# An antibody Fv against an Acinetobacter AraC family regulator

The surface this Fv covers is a set of strands rich in aromatic side chains, bordered by a loop crowded with aspartates. It belongs to an AraC family transcriptional regulator from Acinetobacter, and the sequence shown may be a single domain. All structures here are computed, and every outcome is a prediction drawn from them, not a measurement.

Target: MAVAHTNVLDLLGKQVSFLYILKHESKEYSFDYSGVITHIVVSLSGSVKIAIDDGDFYSLEELREFTIDSEKTD

Starting Fv: VH: QVQLVQSGAEVKKPGSSVKVSCKASGGIFDDYRYSWVRQAPGQGLEWMGRITPLVGTTNYAQKFQGRVTITADKSTSTAYMELSSLRSEDTAVYYCARKDSWPDSDEEQQVYWGQGTLVTVSS VL: DIQMTQSPSSVSASVGDRVTITCRASQGIPFMLAWYQQTPGKAPKLLIYAATLLASGVPSRFSGSGSGTDFTLTISSLQPEDFATYYCQQDYKRTTTFGPGTKVDIK

Folding the sequences together gives this model.
Amino acid sequence: MAVAHTNVLDLLGKQVSFLYILKHESKEYSFDYSGVITHIVVSLSGSVKIAIDDGDFYSLEELREFTIDSEKTD
Amino acid sequence: QVQLVQSGAEVKKPGSSVKVSCKASGGIFDDYRYSWVRQAPGQGLEWMGRITPLVGTTNYAQKFQGRVTITADKSTSTAYMELSSLRSEDTAVYYCARKDSWPDSDEEQQVYWGQGTLVTVSS
Amino acid sequence: DIQMTQSPSSVSASVGDRVTITCRASQGIPFMLAWYQQTPGKAPKLLIYAATLLASGVPSRFSGSGSGTDFTLTISSLQPEDFATYYCQQDYKRTTTFGPGTKVDIK
């Protein structure tokens, strides 16, 4: 239960910050990551993946400390 | 078993275009990102661009913007790179490479490479 | 595009030596740094991803460290098969950049 929100598509274009968790050899590694959500993929199962600044896709439910930063004006 | 099989070597004249193919096997085509990387003789690796078939987007290195086009055909599991307005300095081995779109997978990260395609540009 | 530099451009070392290669990004790329090994005539091979994580099948004498802009690849005890060129690669967000490479020659 890393993130709770009611409308996933409202995230498009938002500046966000989160901890990205990598698992390697039974250990967890956490990394700070931030940027603008440029793509959202919603599967029929209801899972959500987001891309940050045209980069890799991350499973929204696995991100920690997910926050929406103030949206910057043009 | 993952394989990236590229089209064969080509000899081109300056000013022409070349289109190199990269047929992928193993896995679901849309689960991956496909990059093109070239290497001129005796030189380093040079990333040209990437396609993300899941969402249909491309990203190009600034150096190649306007000359390179990367496409994909899901029905044949094939990525393509086309480079236009060829010059002698475009002589290189061109590689395709495949990387997962999902960095939070619990599998070890792997990058698979094609065998390379030599493109020679000469008059 | 993010520029990547590497140091040294080449090194001559003996079997058993500790070899250290550094890589610097022109702007922050948090942990989004990979290291590749390439022998002549072959495609590159992934050694390290996420700056510090060893890829499958890579010997433990290879290690990576750093974050942000400064990164290091270390070969703790150089072996004859480690004669190759090593590239760092940033894969942060929209684009990817390889460093210029470091050639490791065995004395």

Numbering runs sequentially along each chain. Binder residues are marked VH or VL, and the others are the target's. At the start, VH CDR-H3 lies over target F57 and Y58, VH R33 and VL CDR-L3 face the acidic loop (D53, D54, D56), and VL CDR-L1 and CDR-L2 cover H24, Y29, F31 and Y33. Each mutant is built from the current lead and compared with it.

## 1. VH R33N + VH D104N + VL L53Y

The predicted effect is negative. VH R33 in CDR-H1 forms a salt bridge with target D56, which the short, neutral asparagine only grazes. VH N104 gives up a hydrogen bond to the S59 backbone. VL Y53 keeps H24 and Y29 and adds a bond to the L22 backbone, while neighbouring VL L54 loses its bond to H24. The missing salt bridge is a plausible cause, though it is not isolated.

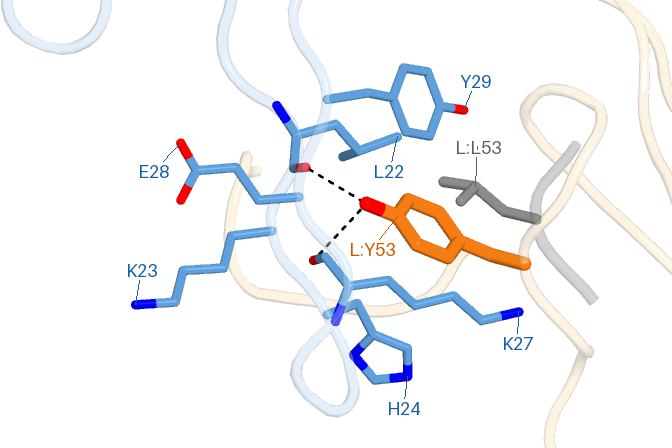
VL L53Y near target L22, H24 and Y29, with the old side chain gray, the new one orange and target residues blue. These views use one predicted model apiece and draw its polar contacts as dashes; some don't hold up in repeat predictions, and the text doesn't count them.

## 2. VH D104T

Here the predicted effect is neutral. The CDR-H3 aspartate bonds to the target S59 backbone but sits close to the like charge of E62. Threonine removes both features, so either they offset each other or neither matters much. The starting Fv remains the current lead.

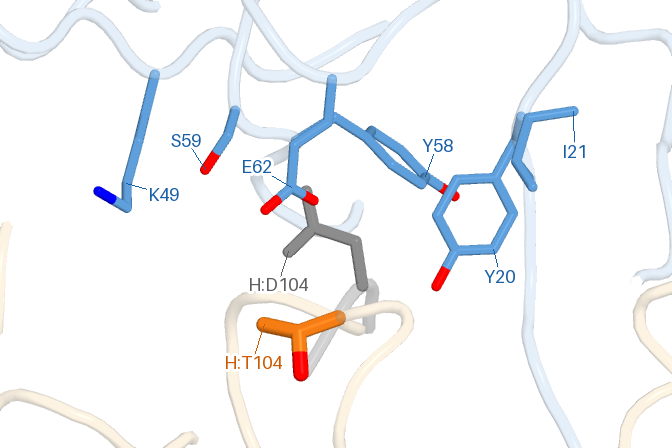
VH D104T beside target Y20, S59 and E62.

## 3. VH V55Y + VH P103A + VH D104P

Together these have a negative predicted effect. VH Y55 in CDR-H2 meets the same target residues as valine, H39 and F57. VH A103 trades proline's packing against D56 and F57 for contact with Y20 and a backbone bond to F57, while VH P104 reaches Y20 and L22. VH L54 leaves V41. With gains and losses so mixed, the contacts identify no single cause.

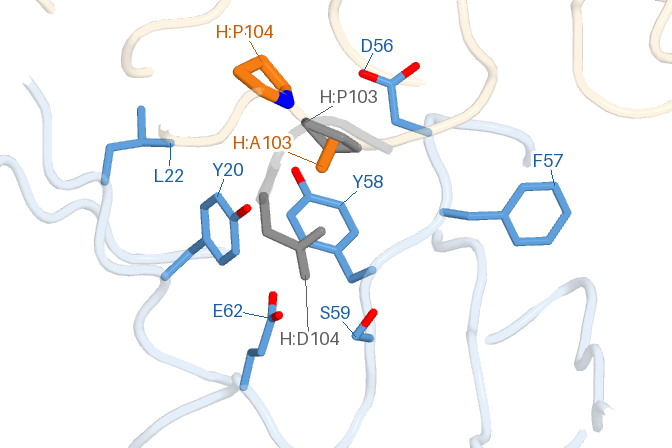
VH P103A + VH D104P among target Y20, L22, F57 and Y58.

## 4. VH S101I

This change has a positive predicted effect. Serine in CDR-H3 holds target F57 through a backbone-to-backbone hydrogen bond. Isoleucine keeps that bond and lays a hydrophobic side chain against F57, which probably explains the gain. CDR-H2 also adjusts: VH R50 bonds to the D54 backbone and VH T57 to H39, although VH L54 slips from V41. This mutant becomes the current lead.

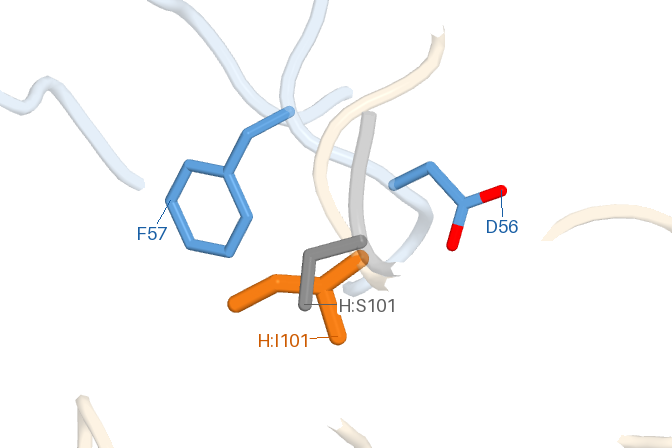
VH S101I next to target D56 and F57.

## 5. VH N59K + VH I101Y + VH D104M

The predicted effect is strongly negative. VH K59 in CDR-H2 replaces a hydrogen bond to target D54 with a salt bridge, and VH M104 rests against I21 and E62. Both look reasonable, but VH Y101 loses the backbone bond to F57, and VH T57 loses H39 and D54. The bulky ring may be displacing CDR-H3, though any of these changes could contribute.

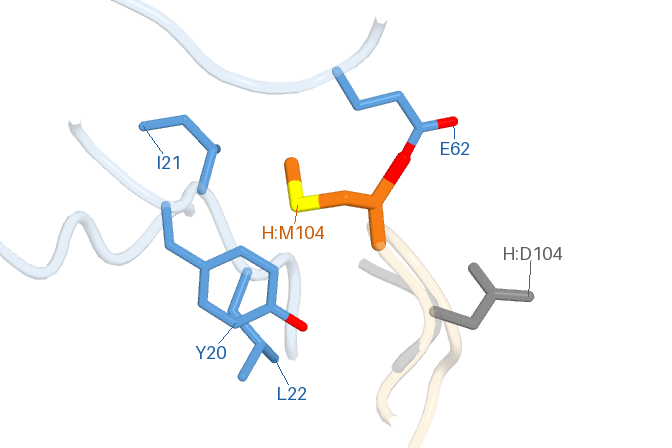
VH D104M near target I21 and E62.

## 6. VH I101T + VL P30Y + VL K93Y

For this mutant, the predicted effect is large and negative. VH T101 still touches target F57 but lacks the backbone bond. In CDR-L3, VL Y93 forfeits lysine's salt bridge with D53 and its bond to the S34 backbone. VL Y30 in CDR-L1 adds contacts with D32, Y33 and S34, which apparently cannot make up for these losses.

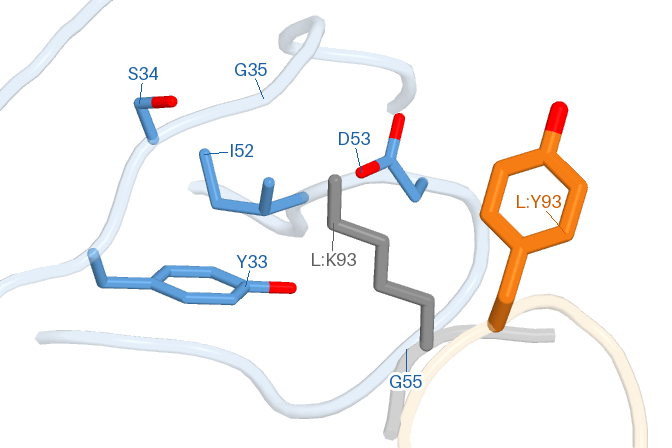
VL K93Y beside target Y33, S34 and D53.

## 7. VH S105I + VH D106Y + VL L53I

The combination is neutral in its predicted effect. VH I105 keeps serine's main-chain bonds to target Y20 and K23 and adds packing against Y20 and E62. VH Y106 leans on K23, which aspartate hardly reached, and VL I53 covers the same residues as leucine. Extra bulk along this part of CDR-H3 seems to buy little, and the current lead stands.

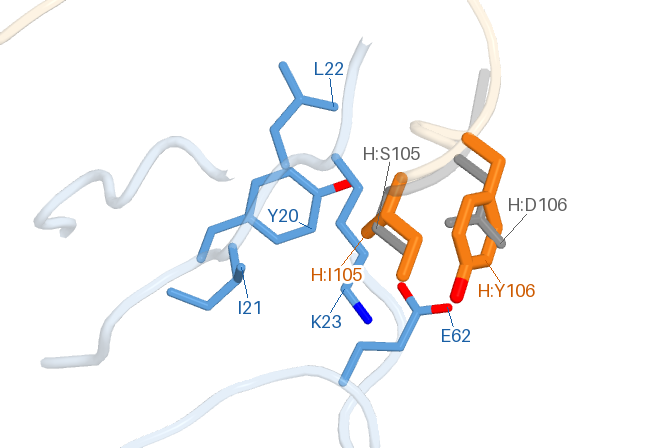
VH S105I + VH D106Y along target Y20, K23 and E62.

## 8. VL T52I

The predicted effect is negligible. Threonine in CDR-L2 only brushes target Y29, whereas isoleucine settles against it. VL L53 already covers that residue, so further contact may add little. The change is not kept.

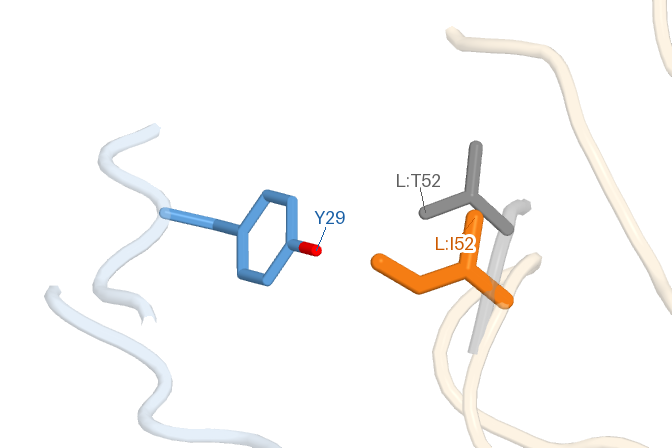
VL T52I next to target Y29.

## 9. VH L54N

A negative predicted effect follows. Leucine in CDR-H2 makes only glancing contact with target V41, and asparagine makes no lasting contact at all. VH T57 also loses H39 and D54. A polar amide is a poor partner for valine, and even a loosely placed hydrophobic residue may help seat this loop.

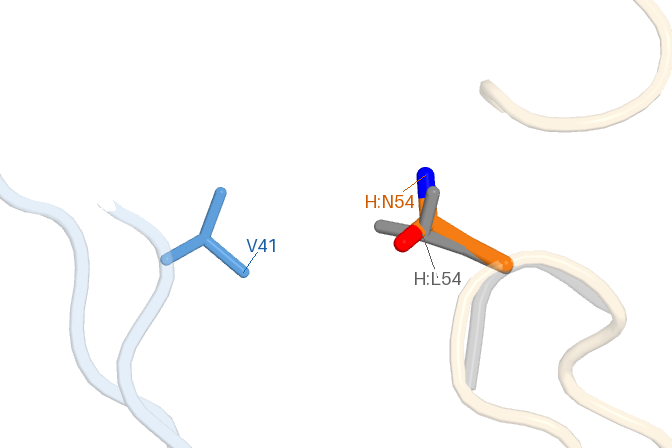
VH L54N near target V41.

## 10. VH W102L + VH D104N + VL Y92L

These changes give a negative predicted effect. VH W102 spans target V41, K49 and F57, and leucine keeps K49 and F57 but exchanges V41 for Y58. VH P103 comes off F57, and VH T57 loses its bond to H39. New contacts from VH N104 to Y20 and VL L92 to Y33 do not compensate. The broad indole may fill this site better, but it is not tested alone.

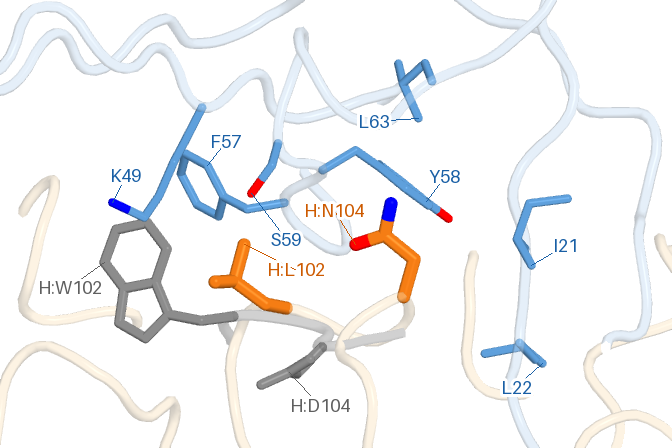
VH W102L + VH D104N around target K49, F57 and Y58.

## 11. VL R94W

On its own, this change has a negative predicted effect. The CDR-L3 arginine forms salt bridges with target D53 and D54. Tryptophan preserves the backbone bond to D53 and still touches D54, but cannot pair with their charges. VH T57 and VH N59 also let go of D54. The acidic loop appears to favor positive charge here over aromatic bulk.

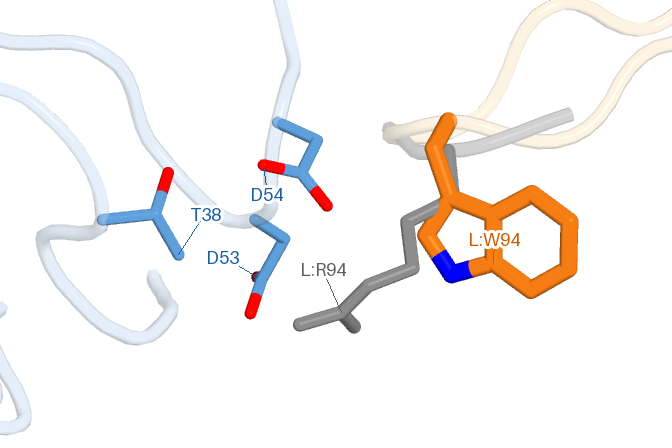
VL R94W facing target D53 and D54.

## 12. VH R33Y + VH I101Q + VL F31S

The net predicted effect is negative. VH Y33 loses arginine's salt bridge with target D56 and its bonds to the D54 and G55 backbone. VH Q101 retains both the backbone bond and the packing at F57. In CDR-L1, VL S31 still meets target F31 but no longer target Y33. As in mutant 1, removing the arginine is the likeliest cost, though again it has company.

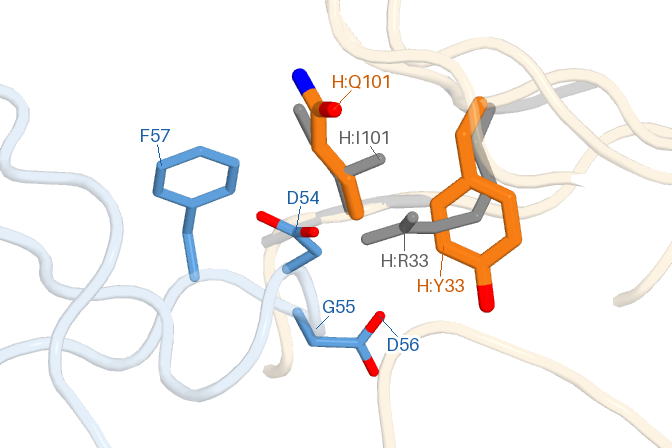
VH R33Y + VH I101Q beside target D54, G55, D56 and F57.

## 13. VH L54F + VL F31S + VL L54K

The predicted effect of this set is positive. VH F54 makes firm contact with target V41, which leucine scarcely reached. VL K54 in CDR-L2 gains a backbone bond to H24 and a salt bridge with E25. VL S31 again gives up target Y33, while VL L53 extends to target F31. Better hydrophobic reach and the new charge pair are both plausible contributors, but their shares cannot be separated. All three changes pass into the current lead.

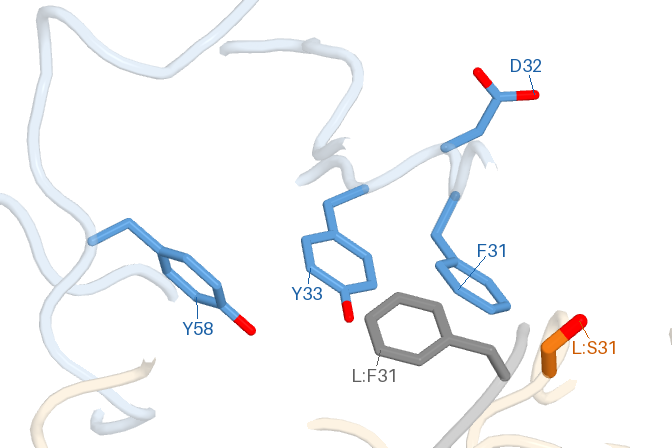
VL F31S near target F31 and Y33.

## 14. VH S105P

Proline has a neutral predicted effect. It lacks a backbone NH, and serine's main-chain bond to target Y20 disappears. The bond to K23 survives, and the ring lies against Y20 and E62, perhaps making up the difference. The current lead keeps serine.

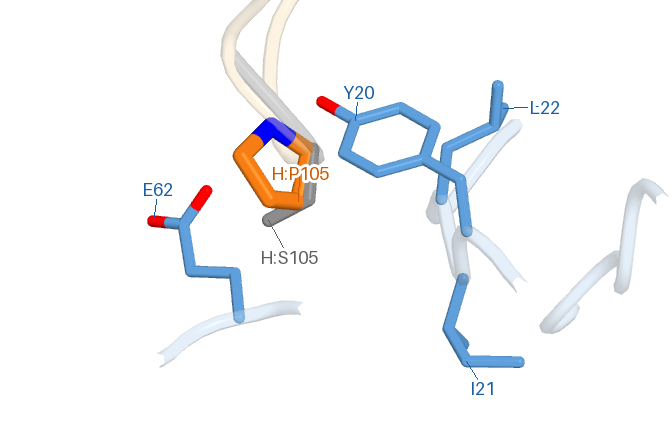
VH S105P beside target Y20 and E62.

## 15. VH P103A

The predicted effect is essentially nil. Alanine loses proline's packing against target D56 and F57 but forms backbone bonds to Y20 and F57. VH D104 picks up K49 and S59, while VH S105 releases Y20 and K23. The loop seems to exchange one workable set of contacts for another, which suggests that this change alone does not explain mutant 3. It is not adopted.

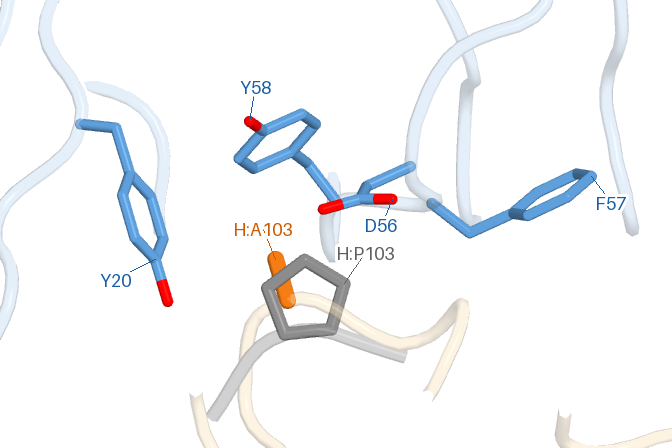
VH P103A among target Y20, D56, F57 and Y58.

## What this target wants

The best design is mutant 13, carrying VH L54F + VH S101I + VL F31S + VL L54K. Its modelled interface is confident, and its predicted effect relative to the start is strongly positive.

Final Fv: VH: QVQLVQSGAEVKKPGSSVKVSCKASGGIFDDYRYSWVRQAPGQGLEWMGRITPFVGTTNYAQKFQGRVTITADKSTSTAYMELSSLRSEDTAVYYCARKDIWPDSDEEQQVYWGQGTLVTVSS VL: DIQMTQSPSSVSASVGDRVTITCRASQGIPSMLAWYQQTPGKAPKLLIYAATLKASGVPSRFSGSGSGTDFTLTISSLQPEDFATYYCQQDYKRTTTFGPGTKVDIK

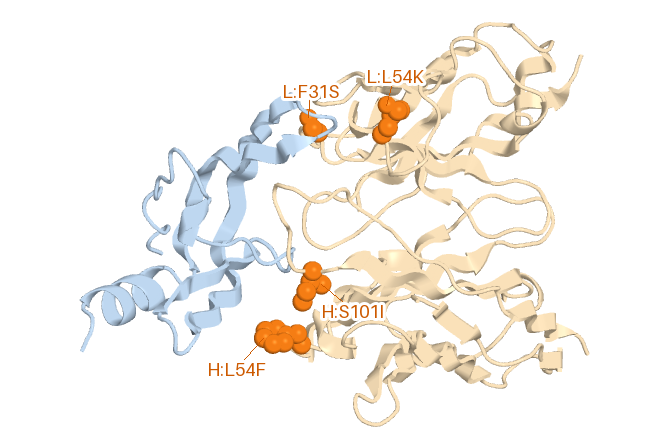
The whole final complex, with the target pale blue, the binder pale orange and side chains that differ from the start as orange spheres.

The predictions favor positive charge around the target's acidic loop: VH R33 and VH K99 at D56, VL K93 at D53, and VL R94 at D53 and D54. Only VL R94 is tested alone, but every mutant that removes one of these charges fares worse. Adding charge is no guarantee, as the mutant containing VH N59K shows.

At target F57, they favor isoleucine at VH 101 with its backbone bond intact, alongside the large aromatic VH W102. Both of the largest setbacks lose that bond, amid other changes. Target V41 appears to suit a hydrophobic residue at VH 54, and lysine at VL 54 offers a partner for E25, although the final residues at these positions are only tested together.

VH 103 to 106 and VL 52 look tolerant, with little predicted return for extra contact. The changes to avoid are those that strip basic residues from around the aspartates, put a small polar side chain opposite V41, or disturb the backbone pairing with F57.